# Side-chain changes in a minibinder for a lipocalin-like protein

The target was a lipocalin-like domain-containing protein from Christiangramia.

Target sequence: MVRKIIYISLIASLMIYCSSDDSEELLITVDIEQGLLGEWHVESDCHRTHIWTFYDDGRFGYTFNNTTNIGSYSLSERNLTTRGFNDIGGGENNYTIMVLTQERLELDDKADFGIDYKLVRTCD

Starting binder sequence: GKSMLEILEEMHQIVVETYQEKPVNEELYQLVENMFKLAKANVDESEILVKEVLRLAYKFIKKYGGDLELARELMKMVFQ

Here is the predicted structure of the unmutated complex.
């Protein structure tokens, strides 16, 4: 009986701990469609120009250094699809928005050989 | 193990061979070539760019019937 109570208490503590401290949980603090718009810097590349841009007409811009490639994007709730840059014959990339605040955008990619993105409005 | 530059060079060679066997969509091939130039020039500075270019190459190889099994092995070295 005591060991079962301890397991239940430890599991509940772990669930509360994970729920309250888990940075992998959703953090959406703005309207998704409006909050996505504009420029986002790839955080690990803040020392250079590596930018994703979401336009209000559905265009998606990818900029590295002085070269910009234009494709498109679509949203369905937290599901973001981008096309164009990695579009080989109608291909697309599918992301789940995990974090969207005024300053941060974090995308999860569950595809084979997926790329998880951490993007920021402003580089420090 | 292979260095990241060695992985890029080997993946690039698969792309070149894929295009030599099936030389269609030259515009896309030139985009892939330009992206390889960028990735190689920034191989030690942008892991994200390198991953983006390797994934683009992988999709090219898959679409145009290249050596997908070899390409997949190279991808696993980076995306594990």
């Amino acid at each position: 009986m005591v060991r079962k109570i301890i397991y239940i208490s430890l599991i509940a503590s772990l669930m509360i701990y994970c729920s309250s401290d888990d940075s992998e949980e959703l953090l959406i603090t703005v309207d998704i469609e409006q909050g996505l718009l504009g420029e986002w810097h790839v955080e690990s590349d803040c020392h250079r120009t590596h930018i994703w841009t979401f336009y209000d007409d559905g265009r998606f811009g990818y900029t590295f250094n002085n070269t910009t490639n234009i494709g498109s994007y679509s949203l369905s709730e937290r599901n973001l699809t981008t096309r164009g840059f990695n579009d080989i014959g109608g291909g697309e990339n599918n992301y789940t928005i995990m974090v969207l605040t005024q300053e941060r955008l974090e995308l999860d990619d569950k595809a084979d050989f997926g790329i998880d993105y951490k993007l920021v409005r402003t580089c420090d | 193990g292979k260095s990241m530059l060695e992985i890029l060079e080997e993946m690039h060679q698969i792309v070149v061979e894929t295009y030599q066997e099936k030389p269609v969509n030259e515009e896309l091939y030139q985009l892939v070539e330009n992206m390889f130039k960028l990735a190689k020039a920034n191989v030690d500075e942008s892991e994200i760019l390198v991953k983006e270019v390797l994934r683009l190459a992988y999709k090219f190889i898959k679409k145009y019937g290249g050596d997908l099994e070899l390409a997949r092995e190279l991808m696993k070295m980076v995306f594990q």

All structures and effects on binding described here are a model's predictions, presumably reasonable, but not measured.

## Contacts with Ile88, Phe113 and Phe64 of the target

The first variant, L28D/R72E, gave a predicted gain over the starting design. In the binder's second helix, Asp28 lay against target Ile88 as leucine had, and in the fourth, Glu72 kept arginine's contact with target Phe113. Elsewhere, binder Glu45 and Lys59 gained hydrogen bonds to target His47 and Asn86, while binder Glu52 lost one to His50. Neither mutation could be credited alone, and both were carried forward in the reference, the best design so far.

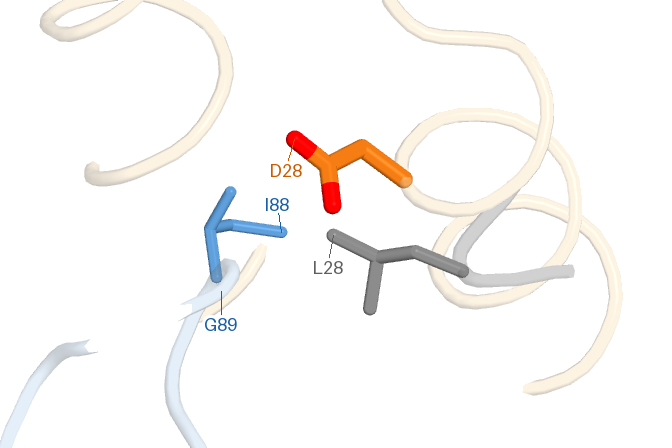
Position 28 in L28D beside target Ile88 and Gly89, with the old side chain gray, the new one orange and target residues blue. Here and below, any dashes link polar atoms that lie close in one sampled model; the text goes by what most predictions agree on, which may be fewer bonds.

With N42R/L56I, the modelled interface deteriorated. Asn42, in the second helix, had hydrogen-bonded to target Arg48 and rested against Phe64; arginine gave up both for a bond to target Asn65. In the third helix, Ile56 met the same target residues as leucine, Asn86 to Ile88. A positive charge may be unwelcome near Arg48, although isoleucine's lower helix propensity could also have contributed.

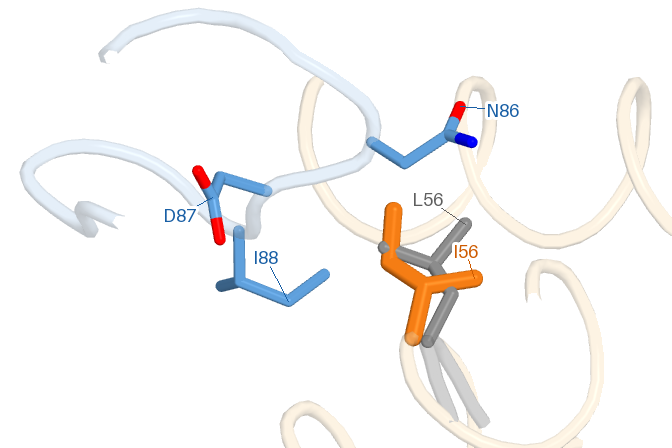
L56I next to target Asn86, Asp87 and Ile88.

## The third helix and the target's aromatic residues

E52K was disfavored by the calculation. From the third helix, Glu52 had hydrogen-bonded to target Tyr62 and Tyr117 while also touching Asn86 and Ile115. Lysine retained only a contact with Tyr62. A carboxylate can accept hydrogen bonds from tyrosine hydroxyls and a charged amine cannot, which probably explains the loss.

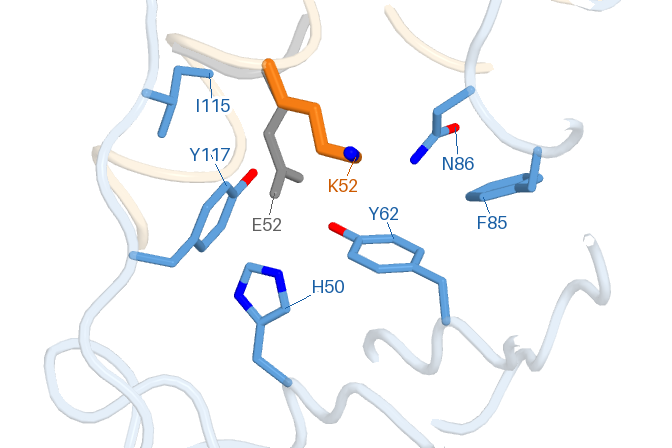
E52K among target Tyr62, Asn86, Ile115 and Tyr117.

One helical turn further on, R55E left the prediction essentially unchanged. Arg55 had formed a salt bridge with target Asp109 and a hydrogen bond with Asn93. Glutamate bonded to target Asn86 instead and placed its negative charge near Asp109. That this was tolerated suggested that the salt bridge was dispensable, or that the new bond compensated.

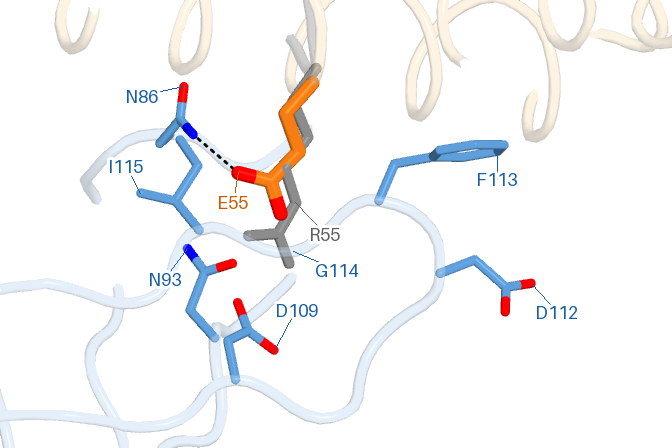
R55E with target Asn86, Asn93 and Asp109.

Y58R, also in the third helix, produced a predicted loss. Both side chains lay against target Phe113, so the contacts alone did not explain it. An aromatic ring may cover this phenylalanine better than a flexible, charged chain does.

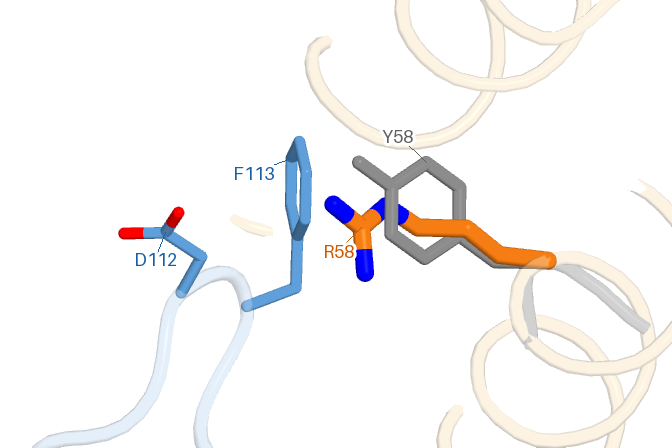
Y58R beside target Asp112 and Phe113.

## From the connecting loop to the helices

The calculation was indifferent to L31S/E45Q. Leu31, in the second helix, had only grazed target Asp87, and serine found no lasting partner. In the loop joining the second and third helices, Gln45 preserved glutamate's backbone hydrogen bond to target His47 and formed a hydrogen bond with the neighboring Arg48. Neither a bulky residue at 31 nor a negative charge at 45 seemed essential.

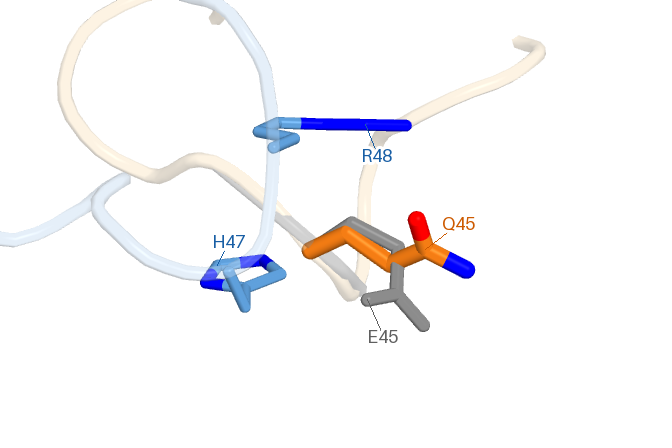
E45Q near target His47 and Arg48.

E52W caused a large predicted loss. Tryptophan still touched target Asn86 and Ile115, but glutamate's hydrogen bonds to Tyr62 and Tyr117 vanished. Binder Ile48 also lost touch with target Val42, and binder Lys59 lost its bond to the Asn86 backbone. The indole apparently could not replace the hydrogen-bond acceptor, and its bulk may have displaced neighboring contacts.

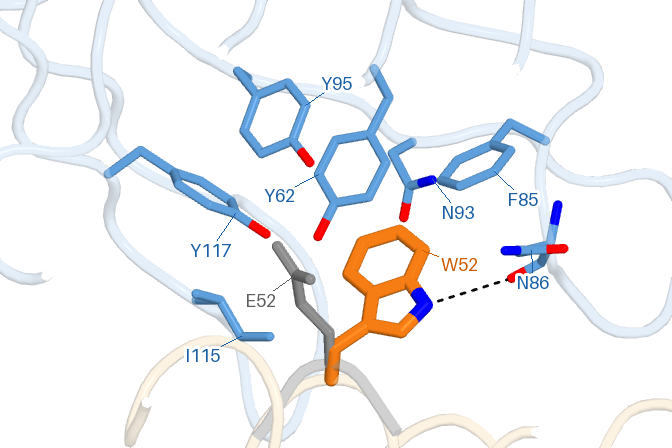
E52W among target Tyr62, Asn86, Ile115 and Tyr117.

T18V made no appreciable computed difference. Neither threonine nor valine at this position in the first helix maintained contact with the target, so exchanging a hydroxyl for a methyl group presumably mattered little.

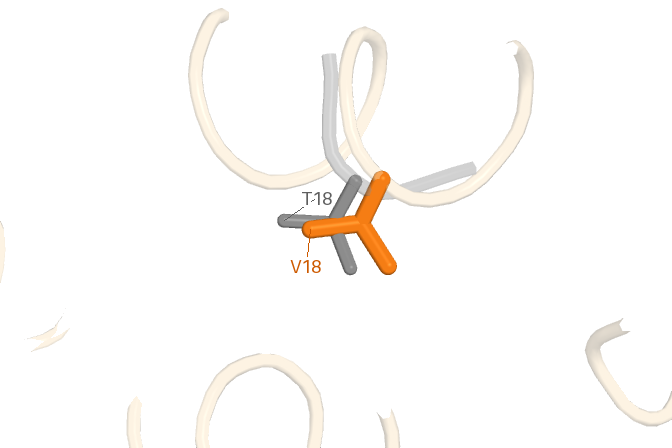
T18V, with no target residue close enough to be drawn.

## The third helix and its polar partners

For L49Y/R55N, the modelled interface was about as good as that of the reference. Near the start of the third helix, Tyr49 took over leucine's contact with target Phe64, although binder Leu38 lost its own. Asn55 exchanged arginine's links to target Asn93 and Asp109 for a hydrogen bond to the Phe113 backbone. Unless the mutations offset each other, position 49 could accommodate a ring, and position 55 again managed without a positive charge.

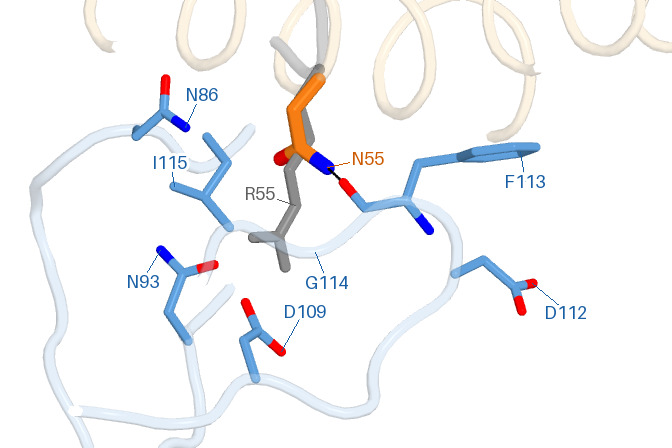
R55N with target Asn93, Asp109 and Phe113.

K59R was likewise neutral in the calculation. Arginine reproduced lysine's hydrogen bonds to target Asn93 and the Asn86 backbone, but not its salt bridge with Asp87. A long, positively charged donor therefore seemed sufficient, with or without that ion pair.

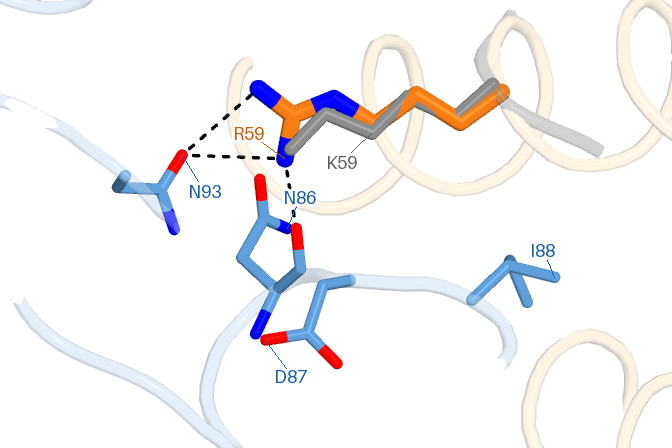
K59R facing target Asn86, Asp87 and Asn93.

Under S46A/K59Q, the modelled interface deteriorated sharply. In the connecting loop, Ala46 stayed against target Phe64 but lacked the hydroxyl with which serine had bonded to target Asp45. The shorter, neutral Gln59 lost lysine's links to target Asn86, Asp87 and Asn93, bonding to the Ile88 backbone instead. Polar anchors were thus removed at separate sites, and their shares in the loss could not be told apart.

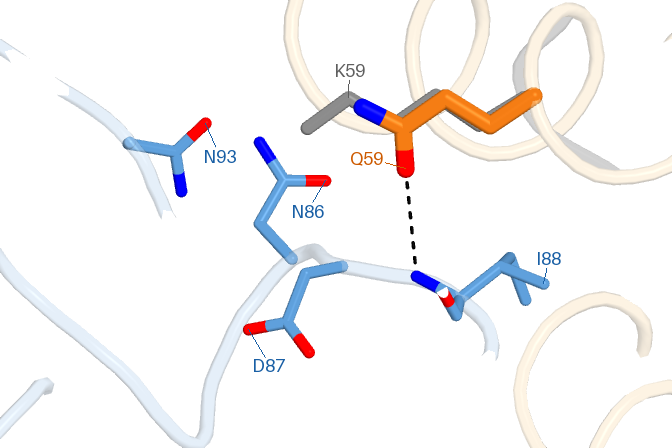
K59Q beside target Asn86, Asp87, Ile88 and Asn93.

## Around Asp45, Arg48 and the tyrosines of the target

L38M/S46M brought a predicted loss. Met38, in the second helix, kept leucine's contact with target Phe64. Met46 reached target Asp45, Arg48 and His50, but forfeited serine's hydrogen bond to Asp45 and its contact with Phe64. New backbone bonds from binder Glu47 and Ile48 to Asp45 evidently did not compensate. A small hydroxyl-bearing residue may suit position 46, though neither replacement there was tested alone.

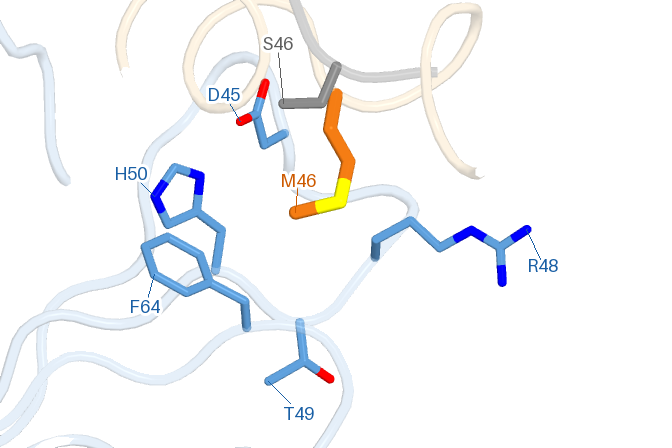
S46M with target Asp45, Arg48, His50 and Phe64.

The calculation also disfavored L49P. Proline retained leucine's contact with target Phe64 and added one with His50, yet the preceding loop suffered: binder Glu45 lost its bond to target His47, and binder Ser46 let go of Asp45 and Phe64. Since tyrosine had been tolerated here, proline's constrained backbone was the likelier cause.

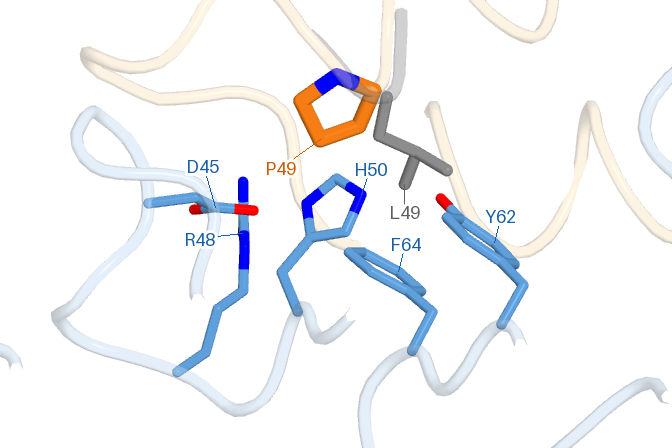
L49P near target Asp45, His50 and Phe64.

A large predicted loss followed E45R/E52L. Arg45 set a positive charge close to target Arg48 and lost the backbone bond to His47 that both glutamate and glutamine had made. Leu52 nestled against target Tyr62, Phe85 and Asn86, but its side chain could not hydrogen-bond to the tyrosines as glutamate had. Charge repulsion and unsatisfied hydroxyls may both have contributed.

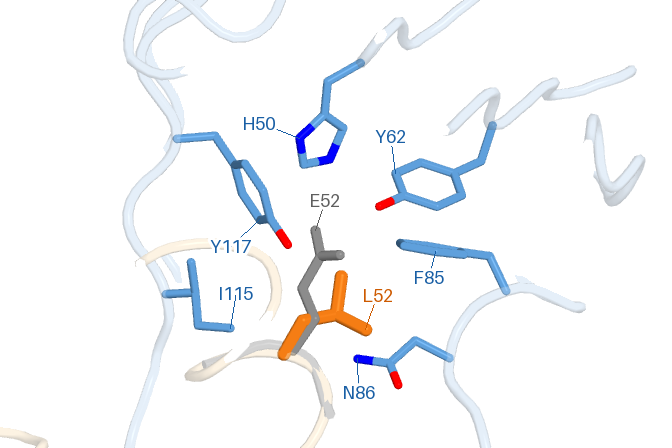
E52L among target Tyr62, Phe85, Asn86 and Tyr117.

## Around Asp109 and Ile115 of the target

R55Q was favored by the calculation. In place of arginine's salt bridge with target Asp109 and bond to Asn93, glutamine hydrogen-bonded to Asn86, Asp109 and the Phe113 backbone, and lay against Ile115. Its amide can both donate and accept hydrogen bonds. It plausibly linked these partners because it reaches further than asparagine and, unlike glutamate, does not repel Asp109. The reference now carried L28D/R55Q/R72E.

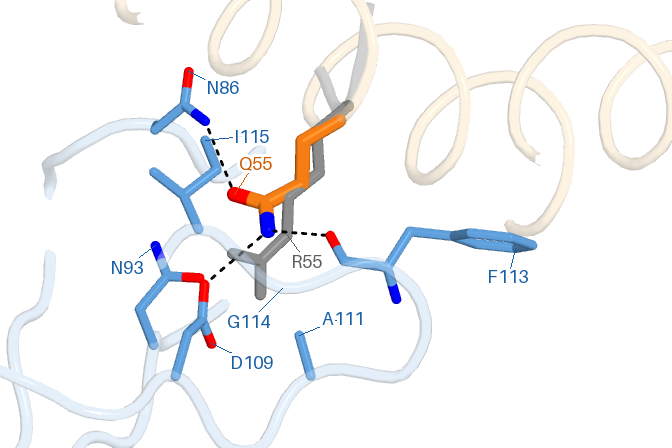
R55Q with target Asn86, Asp109, Phe113 and Ile115.

Against this reference, K51R/E52K was strongly disfavored. Arg51, in the third helix, touched target Ile115 just as lysine had. Lys52 again lacked glutamate's bonds to target Tyr62 and Tyr117, and binder Gln55 and Lys59 both lost their bonds to Asn86. The earlier result for E52K pointed to position 52, although a contribution from Arg51 could not be excluded.

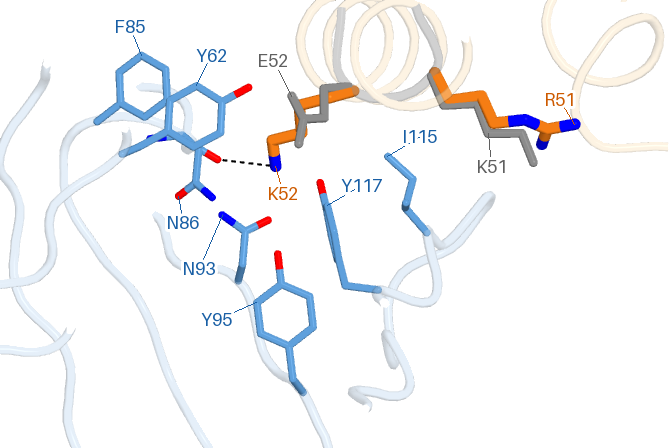
E52K and K51R with target Tyr62, Asn86, Ile115 and Tyr117.

## The target loop around Ile88

The modelled interface deteriorated markedly with D28R/M75A. In the reference, Asp28 touched target Ile88 and hydrogen-bonded to the Gly89 backbone; arginine traded these for a salt bridge with Asp87. Ala75, in the fourth helix, still met target Phe113 but offered less nonpolar surface than methionine. Binder Glu52 and Gln55 also lost bonds to target Asn86. A shifted target loop or poorer coverage of Phe113 could account for the result.

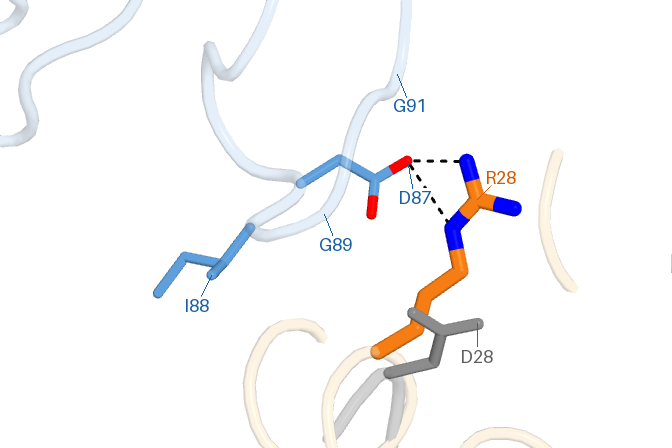
D28R beside target Asp87, Ile88 and Gly89.

F60Q led to a predicted loss. Glutamine remained against target Ile88, as the third-helix phenylalanine had been, but binder Asp28 lost its bond to Gly89, and binder Lys59 its hold on Asn86 and Ile88. The ring may have provided a hydrophobic seat for Ile88 that kept the loop aligned with its polar partners.

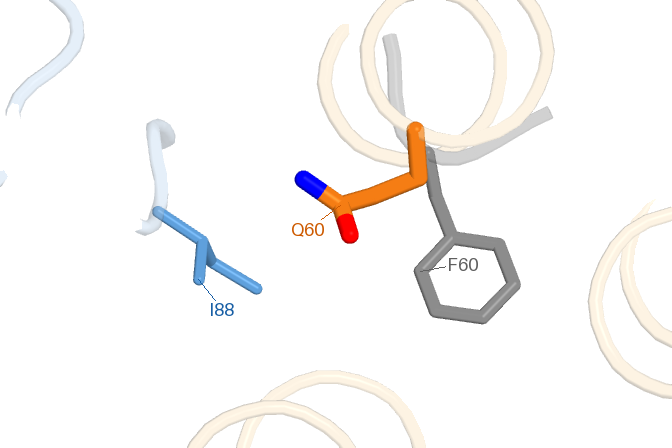
F60Q next to target Ile88.

## The resulting interface

The best design overall was L28D/R55Q/R72E, which was favored over the starting design and had a confidently predicted interface.

Final binder sequence: GKSMLEILEEMHQIVVETYQEKPVNEEDYQLVENMFKLAKANVDESEILVKEVLQLAYKFIKKYGGDLELAEELMKMVFQ

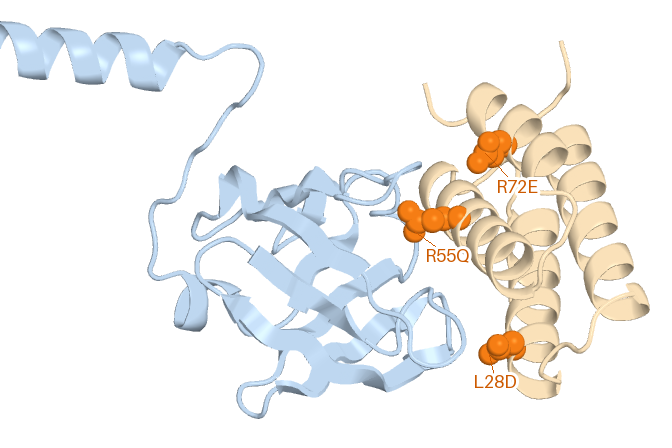
The final complex, with the target pale blue, the binder pale orange and the side chains that differ from the start as orange spheres.

The predictions favored a binder whose third helix supplied well-matched polar groups. These were glutamate at 52 for target Tyr62 and Tyr117, glutamine at 55 for Asn86, Asp109 and the Phe113 backbone, and lysine or arginine at 59 for Asn86 and Asn93. Every variant that replaced Glu52 was disfavored, whereas position 55 tolerated several polar residues.

Around these, the calculation preferred aromatic residues at binder positions 58 and 60, facing target Phe113 and Ile88. Binder Ile48, Leu49, Leu56, Met75 and Phe79 provided further nonpolar contact, though their individual worth was mostly untested. Evidence from paired mutations alone supported Asp28 and Glu72, together with Asn42, Ser46 and glutamate or glutamine at 45 facing the target's loop from Asp45 to Arg48.

The predictions argued against basic or hydrophobic residues at 52, proline at 49 and removal of the rings at 58 or 60. Less certainly, they discouraged arginine at 28, 42 or 45, loss of the hydroxyl at 46, glutamine at 59 and alanine at 75.